Mutating a nanobody against an LRAT domain protein

The target is an LRAT domain-containing protein from Pseudoalteromonas, or possibly one domain of it: MPLPILLGVSAAAVLANSFYRSEIEKQDKQRKLGLKASSAVGRYPCDHLPSEFQITPQIGSIVCCGVYNGFIHTGLVIDDDLVLELHGSGLSRAISFKRFLQDRSGQHIFIATDTLANPIIFDFDQEHVARQVFAYHDYHVSKRNCYSHSWYCLTGKMTPFASFELFNKALSSLVGHSIYWDRAKIKKLTS

The starting binder is a 116-residue nanobody: EVQLVESGGGLVQAGGSLRLSCAASGSISSIYSMGWYRQAPGKQRVVVASIIDDGIKYYSNSVKGRFTISRDNAKNTVYLQMNSLKPEDTAVYYCWLLDENGNQYWGQGTQVTVSS

In silico complex, binder last:
């Protein structure tokens, strides 16, 4: 998936940078102490640091994985092993967890959770979401991207998100707390 | 420095209605969202409804169609109109406020009890 380099940071630079590792370790310490997170992203998704939790996605979970050039790609779990996403071509599609990961450069799928590692269940209108399967939209890195599409599927409103942090701020506004990204436990990648 | 005070809870029979209010006071900067969560005894808190600065309203599927969230910006007050109440709605209801800077504030809660 070709993405414009709006963020200017490669996936390797983001995940391997000692500053980002230090930030995630700080987030993990704050979480273990029960302290309020300092931003809407309570814990960033990171392929290269250990994850204390492995969380089974639920219908209504928001999931993410890393993509080429450091961008984070998101989707909405709409059924058992079915993730609704906006592909870079502009196609809104429902795909398996396996394909969601294999179409991207990331090593792991992450799921939005609360501070206690409970999966956040975002309620959605099933008819609205069903209408998005195989819908076609103009993809735009800052105006209509995977974040905007996930939000549209949840709220019915098209809101542009230029960054993962802005998307997380919006998600946190629905639930009143920061969003933590823990590793997803995907039980059967082959079945 | 922001204080949230809930009111309007009580005991009501199944099928009845209640209206919760939550007034925010103190040094209130820009409010990004306000909302309600509830916690039944021995259970985790769950989001009931939220209202965002641009007017988006979000509801748990368990209350959609029965509960209505609204906000009076002049009074910095959020309301939850609860109709067609069921025993499973019994919980302590907490108001929350998220400002544009990411600060989170929580009220003390108000008990809602729905008898069969």
């Amino acid at each position: 998936m070709p993405l414009p380099i709006l963020l200017g940071v490669s996936a390797a630079a983001v995940l391997a940078n000692s500053f980002y590792r230090s930030e995630i370790e700080k987030q993990d310490k704050q979480r273990k102490l029960g302290l309020k997170a300092s931003s809407a992203v309570g814990r960033y998704p990171c392929d290269h640091l250990p994850s204390e939790f492995q969380i089974t996605p639920q219908i209504g979970s928001i999931v993410c994985c890393g993509v080429y050039n450091g961008f984070i790609h998101t989707g909405l779990v709409i059924d058992d092993d079915l993730v609704l996403e906006l592909h870079g071509s502009g196609l809104s599609r429902a795909i398996s967890f396996k394909r969601f990961l294999q179409d991207r450069s990331g090593q792991h799928i992450f799921i939005a959770t609360d501070t206690l590692a409970n999966p956040i269940i975002f309620d959605f209108d099933q008819e609205h979401v069903a209408r998005q399967v195989f819908a076609y939209h103009d993809y735009h890195v800052s105006k209509r991207n995977c974040y905007s599409h996930s939000w549209y599927c949840l709220t019915g409103k098209m809101t542009p998100f230029a960054s993962f942090e802005l998307f997380n701020k919006a998600l946190s506004s629905l639930v009143g707390h920061s969003i933590y990204w823990d590793r997803a436990k995907i039980k059967k990648l082959t079945s | 420095e922001v204080q949230l005070v809930e009111s309007g809870g009580g005991l009501v029979q199944a099928g009845g209605s209640l209206r919760l209010s939550c007034a925010a006071s103190g040094s209130i900067s820009s409010i990004y969202s306000m909302g309600w969560y509830r916690q039944a005894p021995g259970k985790q808190r769950v989001v009931v409804a939220s209202i965002i600065d641009d007017g988006i309203k979000y509801y748990s599927n368990s209350v959609k169609g029965r509960f209505t969230i609204s906000r009076d910006n002049a009074k910095n007050t959020v309301y939850l109109q609860m109709n067609s109440l069921k025993p499973e709605d019994t919980a302590v209801y907490y108001c929350w406020l998220l400002d544009e800077n990411g600060n989170q504030y929580w009220g003390q809660g108000t008990q809602v009890t729905v008898s069969s």

The site centres on a target helix carrying Lys169 to Val175, flanked by Trp151 and several loops. Numbering runs sequentially along each chain, not by an antibody scheme. Every structure and binding effect here is computed rather than measured.

Each round mutates the parent, the best nanobody so far, in its binding loops (CDR1 to CDR3). Mutations carry forward only where stated.

Problem: In CDR2, Ser50 hydrogen-bonds to the target's Leu174 backbone, and Ile52 rests against target Trp151 and Ser173. Would serine 50 to threonine with isoleucine 52 to glycine help or hurt?

Solution: It is predicted to hurt badly, leaving no reliable placement. Glycine probably removes useful hydrophobic contact, though threonine may also crowd the helix.

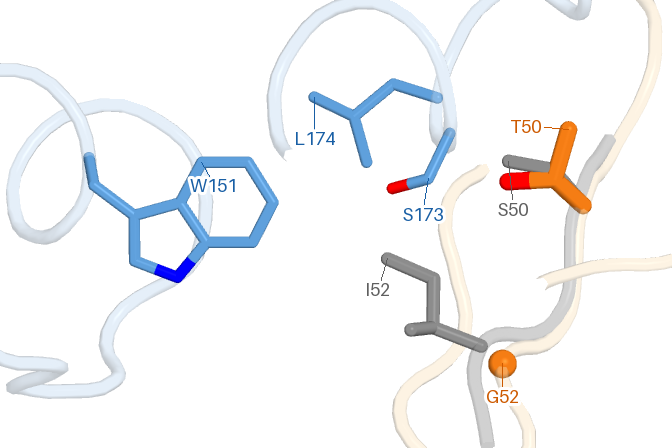
Serine 50 to threonine and isoleucine 52 to glycine, with old side chains gray, new ones orange, and target Trp151, Ser173 and Leu174 blue. Only one of the repeated predictions is pictured each time, with dashes for its possible hydrogen bonds; the discussion ignores those that don't recur across predictions.

Problem: Also in CDR2, Asp54 has no steady partner, while Tyr58 hydrogen-bonds to the target's Asp123 backbone and leans on its Leu174. What should we expect from aspartate 54 to asparagine with tyrosine 58 to histidine?

Solution: Binding is expected to diminish sharply, and the pose becomes uncertain. Histidine may be too short to replace tyrosine's hydrogen bond.

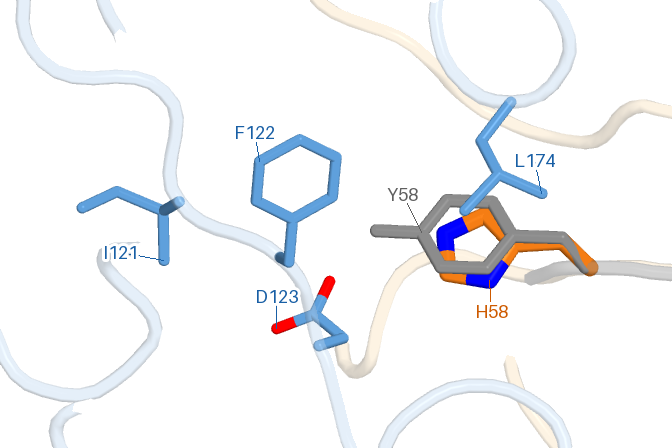
Tyrosine 58 to histidine, near target Asp123 and Leu174.

Problem: Binder Ile52 and Tyr58 meet target Ser173 and Leu174, respectively. Does isoleucine 52 to arginine with tyrosine 58 to phenylalanine tighten or loosen the modelled complex?

Solution: It loosens, and the nanobody docks differently. Arg52 hydrogen-bonds to the backbone of target Arg31 and Lys32, while Phe58 meets target Asp114, Leu116 and His177. An added charge and a missing hydroxyl plausibly disfavor the original fit.

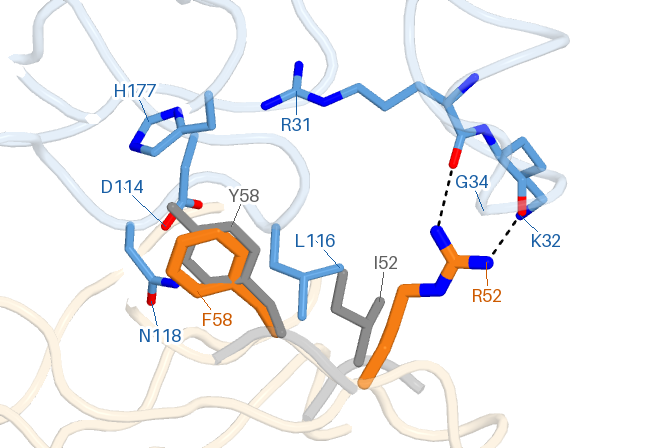
Isoleucine 52 to arginine and tyrosine 58 to phenylalanine, near target Arg31, Lys32 and Leu116.

Problem: Ser33 in CDR1 hydrogen-bonds to the target backbone at Ser173, as Tyr58 does at Asp123. Would serine 33 to histidine with tyrosine 58 to methionine help or hurt?

Solution: It hurts greatly in the prediction, with no convincing pose. Histidine may not fit serine's space, and methionine lacks tyrosine's hydroxyl.

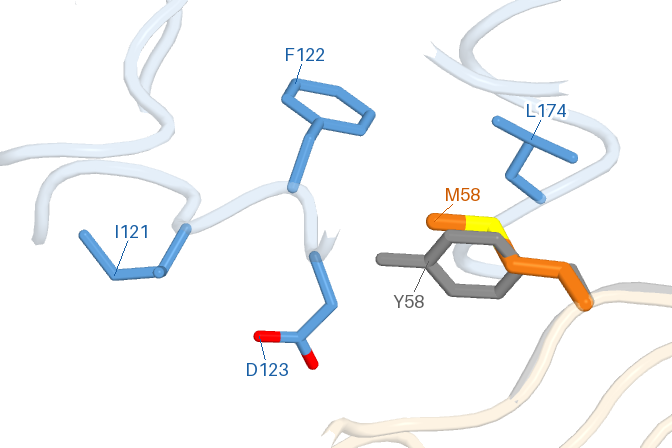
Tyrosine 58 to methionine, near target Asp123 and Leu174.

Problem: Binder Ser50 and Tyr58 both touch target Leu174. What is the expected effect of serine 50 to methionine with tyrosine 58 to tryptophan?

Solution: Expected binding falls steeply, and no clear arrangement emerges. Two larger side chains may overcrowd that leucine.

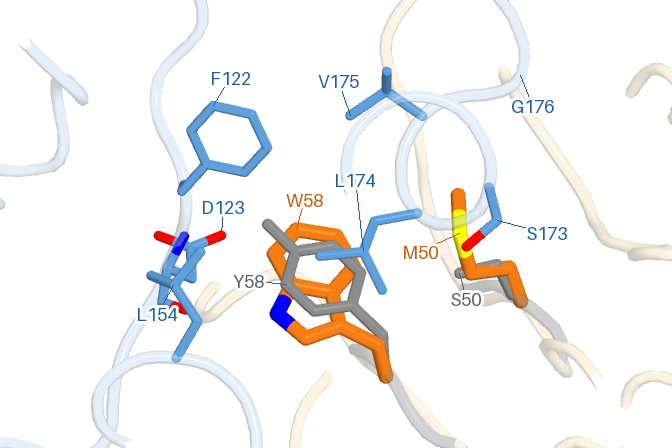
Serine 50 to methionine and tyrosine 58 to tryptophan, near target Asp123 and Leu174.

Problem: In CDR3, neither Gly102 nor Asn103 consistently reaches the target. Does glycine 102 to asparagine with asparagine 103 to aspartate tighten or loosen the complex?

Solution: The modelled complex tightens, and this variant becomes the parent. Asn102 hydrogen-bonds to target Ser178 and the Ser39 backbone, while Asp103 finds no steady partner. Elsewhere, binder Tyr37 gains contact with target Val175, and binder Glu100 loses its salt bridge to target Lys169. The new amide's bonds may explain the gain, but neither mutation is tested alone.

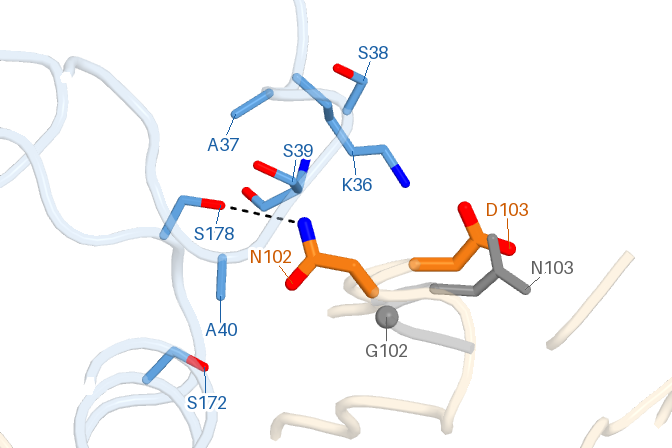
Glycine 102 to asparagine and asparagine 103 to aspartate, near target Ser39 and Ser178.

Problem: Binder Ile52 touches target Trp151, and Tyr58 bonds to target Asp123. Would isoleucine 52 to histidine with tyrosine 58 to leucine help or hurt?

Solution: The predicted harm is large, with no dependable pose. Histidine is more polar than isoleucine and leucine cannot make tyrosine's hydrogen bond, so either could contribute.

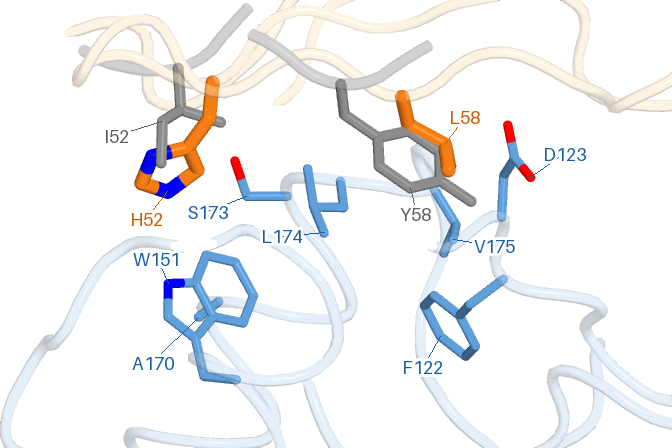
Isoleucine 52 to histidine and tyrosine 58 to leucine, near target Asp123 and Trp151.

Problem: Tyr32 in CDR1 lies against target Lys169 and Ser173, while Asn102 links target Ser39 and Ser178. What should follow from tyrosine 32 to aspartate with asparagine 102 to glycine?

Solution: Binding is expected to diminish. Asp32 forms a salt bridge with target Lys169 and a hydrogen bond with Ser173, but Gly102 only grazes target Lys36. The new bonds apparently cannot repay the lost ring and amide.

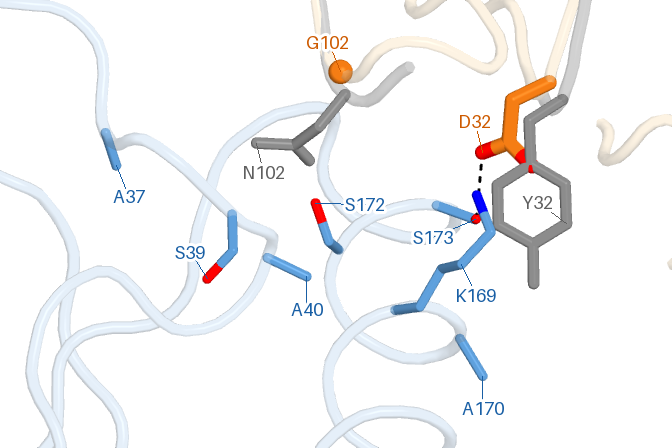
Tyrosine 32 to aspartate and asparagine 102 to glycine, near target Ser39, Lys169 and Ser173.

Problem: Binder Ser33 and Ile52 both contact target Ser173. Does serine 33 to glycine with isoleucine 52 to tyrosine tighten or loosen the complex?

Solution: The modelled complex loosens greatly and has no settled geometry. Glycine gives up a bonding hydroxyl, and tyrosine may be too bulky beside target Trp151.

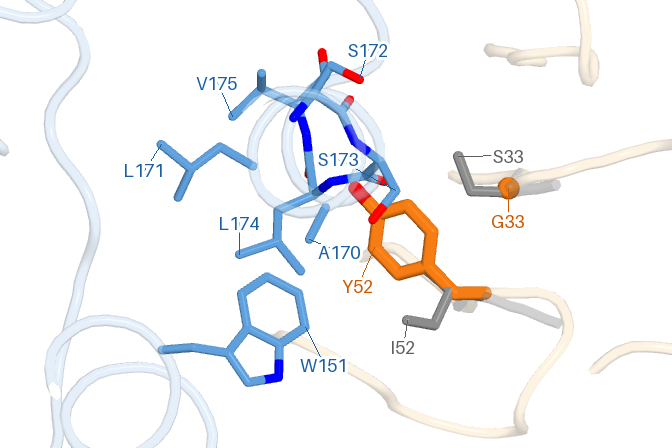
Serine 33 to glycine and isoleucine 52 to tyrosine, near target Trp151 and Ser173.

Problem: In CDR3, Leu98 touches target Ser172, and Gln104 lies along target Gly176 and His177. Would leucine 98 to proline with glutamine 104 to leucine help or hurt?

Solution: It is predicted to hurt severely, leaving the docking uncertain. Proline may distort the loop, while leucine at 104 offers this polar patch no side-chain hydrogen bonds.

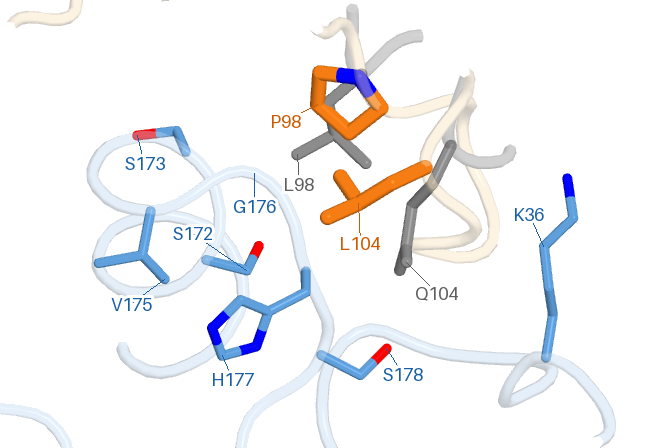
Leucine 98 to proline and glutamine 104 to leucine, near target Ser172 and His177.

Problem: Binder Ile52 sits against target Trp151 and Ser173, and Leu98 against target Ser172. What is the expected effect of isoleucine 52 to leucine with leucine 98 to tryptophan?

Solution: Binding is expected to improve, and both mutations join the parent. Leu52 keeps the old contacts and adds target Leu174. Trp98 hydrogen-bonds to target Ser172 and spreads across Gly176, His177 and Ser178, while binder Asn101 and Asp103 engage target Lys36. Fuller surface coverage probably helps, though the two mutations cannot be credited separately.

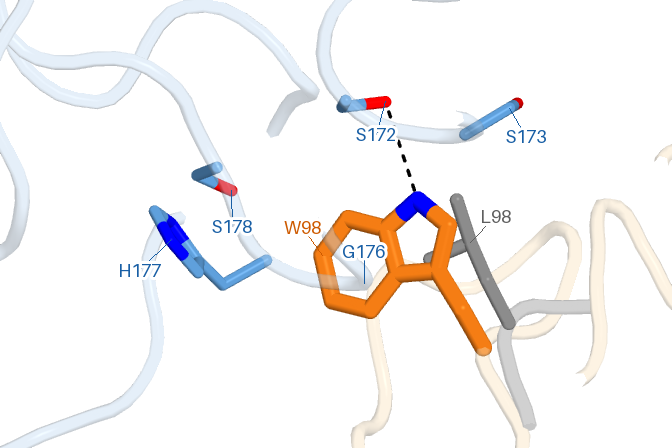
Leucine 98 to tryptophan, near target Ser172, Gly176, His177 and Ser178.

Problem: Binder Trp98 covers the patch beside target Ser172, and Asn101 bonds through its backbone to target Lys36. Does tryptophan 98 to threonine with asparagine 101 to glutamine tighten or loosen the complex?

Solution: It loosens greatly in the model. Thr98 merely brushes the patch, and binder Gln101 and Asp103 lose hold of target Lys36. Threonine seems too small to seat the loop.

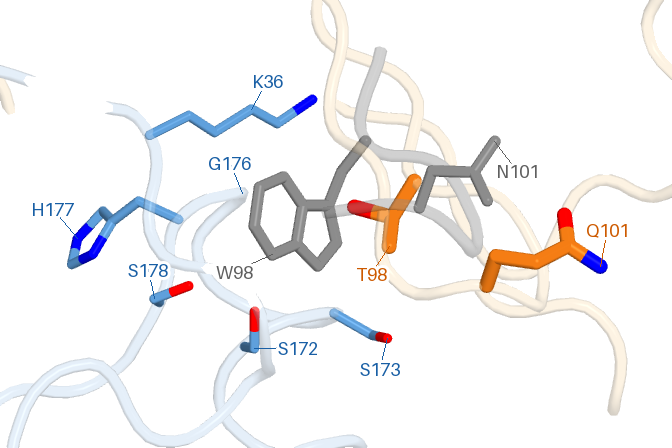
Tryptophan 98 to threonine and asparagine 101 to glutamine, near target Lys36 and Ser172.

Problem: Binder Trp98 hydrogen-bonds to target Ser172, and Asp103 forms a salt bridge with target Lys36. Would tryptophan 98 to tyrosine with aspartate 103 to asparagine help or hurt?

Solution: Neither, really: predicted binding is similar, and the parent stays. Tyr98 keeps the hydrogen bond and much of the coverage, while Asn103 still touches the lysine. Another polar aromatic apparently serves, and the salt bridge may be dispensable.

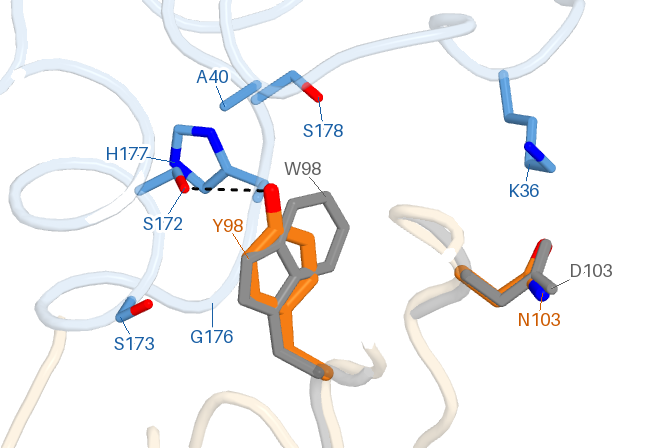
Tryptophan 98 to tyrosine and aspartate 103 to asparagine, near target Lys36 and Ser172.

Problem: Binder Ser50 bonds to target Leu174, and Trp98 to target Ser172. What should we expect from serine 50 to glutamine with tryptophan 98 to leucine?

Solution: Much weaker binding is expected, without a trustworthy pose. Losing the ring may cost something, but earlier parents dock with Leu98, which casts suspicion on the longer Gln50.

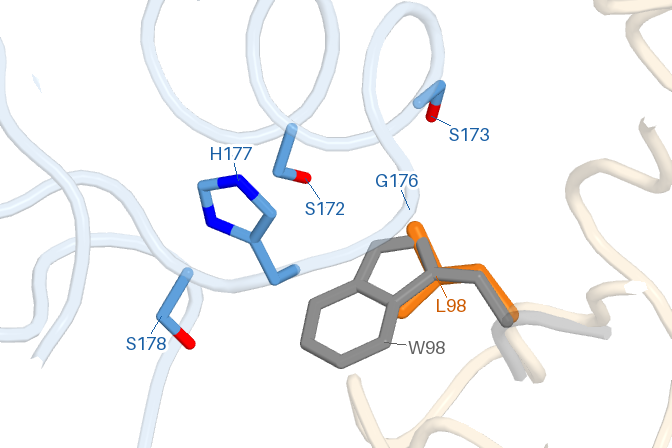
Tryptophan 98 to leucine, near target Ser172 and His177.

Problem: Binder Ser33 and Tyr58 hold the target backbone at Ser173 and Asp123. Does serine 33 to glycine with tyrosine 58 to tryptophan tighten or loosen the complex?

Solution: The modelled complex is far looser and poorly defined. Removing both hydroxyls probably removes both anchors.

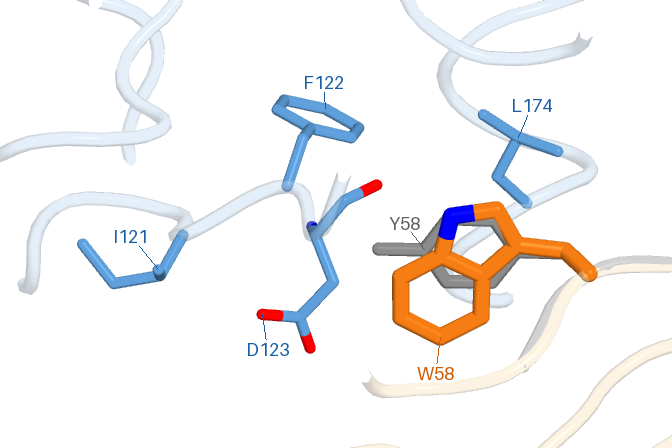
Tyrosine 58 to tryptophan, near target Asp123 and Leu174.

Problem: Binder Ser33 and Tyr58 also nestle against target Ser173 and Leu174. Would serine 33 to tyrosine with tyrosine 58 to tryptophan help or hurt?

Solution: Predicted binding suffers heavily, with no reliable placement. Crowding is plausible. Every variant carrying Trp58 fares this badly, though always alongside another mutation.

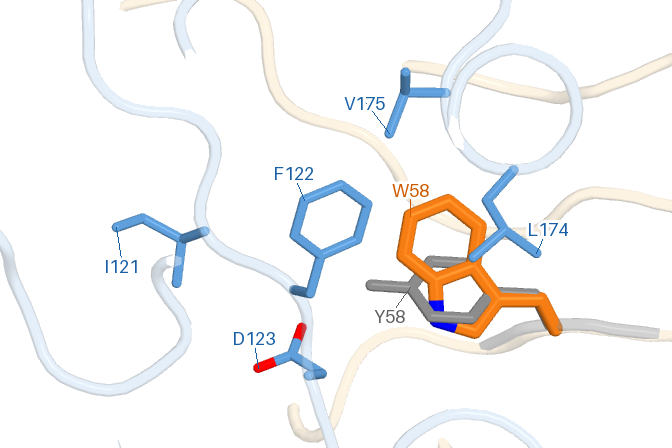
Tyrosine 58 to tryptophan, near target Asp123, Leu174 and Val175.

Problem: Binder Tyr32 rests on target Lys169, and the backbone of Asn101 bonds to target Lys36. What is the expected effect of tyrosine 32 to arginine with asparagine 101 to serine?

Solution: Essentially none is expected, so the parent stays. Ser101 keeps the backbone bond, which needs no particular side chain. Arg32 still touches target Lys169, and their like charges may be offset by binder Glu100 regaining its salt bridge to that lysine.

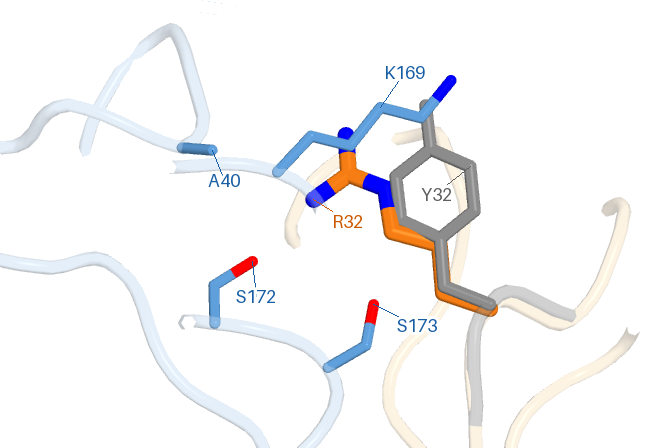
Tyrosine 32 to arginine, near target Lys169.

The best design comes from round 11 and is predicted to bind far better than the start. It carries isoleucine 52 to leucine, leucine 98 to tryptophan, glycine 102 to asparagine and asparagine 103 to aspartate: EVQLVESGGGLVQAGGSLRLSCAASGSISSIYSMGWYRQAPGKQRVVVASILDDGIKYYSNSVKGRFTISRDNAKNTVYLQMNSLKPEDTAVYYCWLWDENNDQYWGQGTQVTVSS

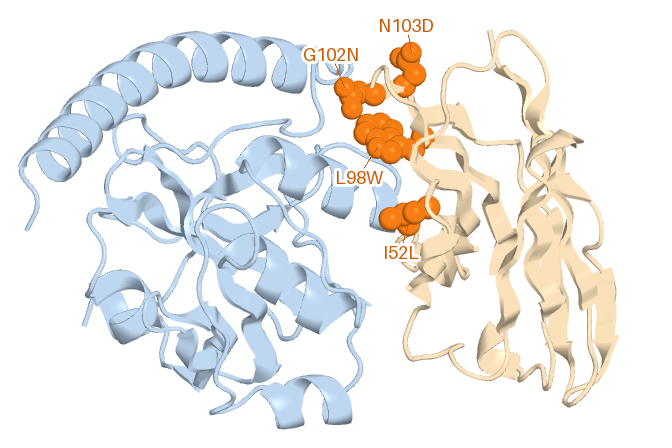
The final complex, with the target pale blue, the nanobody pale orange and its mutated side chains as orange spheres.

The predictions favor a binder that hydrogen-bonds to the target's exposed backbone, using small serines at 33 and 50 and tyrosine at 58. Around these, they favor hydrophobic cover: leucine or isoleucine at 52 against target Trp151, with the never-mutated Val47, Ile56 and Trp96 completing the binder's contact surface. In CDR3, they favor a hydrogen-bonding aromatic at 98, tryptophan or tyrosine, and asparagine at 102 facing target Ser39. Binder positions 32, 101 and 103 tolerate some variation.

Because all mutations come in pairs, these preferences are inferences. With that caution, the predictions argue against enlarging the binder's Ser33 or Ser50, removing the hydroxyl at 33, replacing Tyr58, putting glycine, a charge or a ring at 52, or using proline or threonine at 98.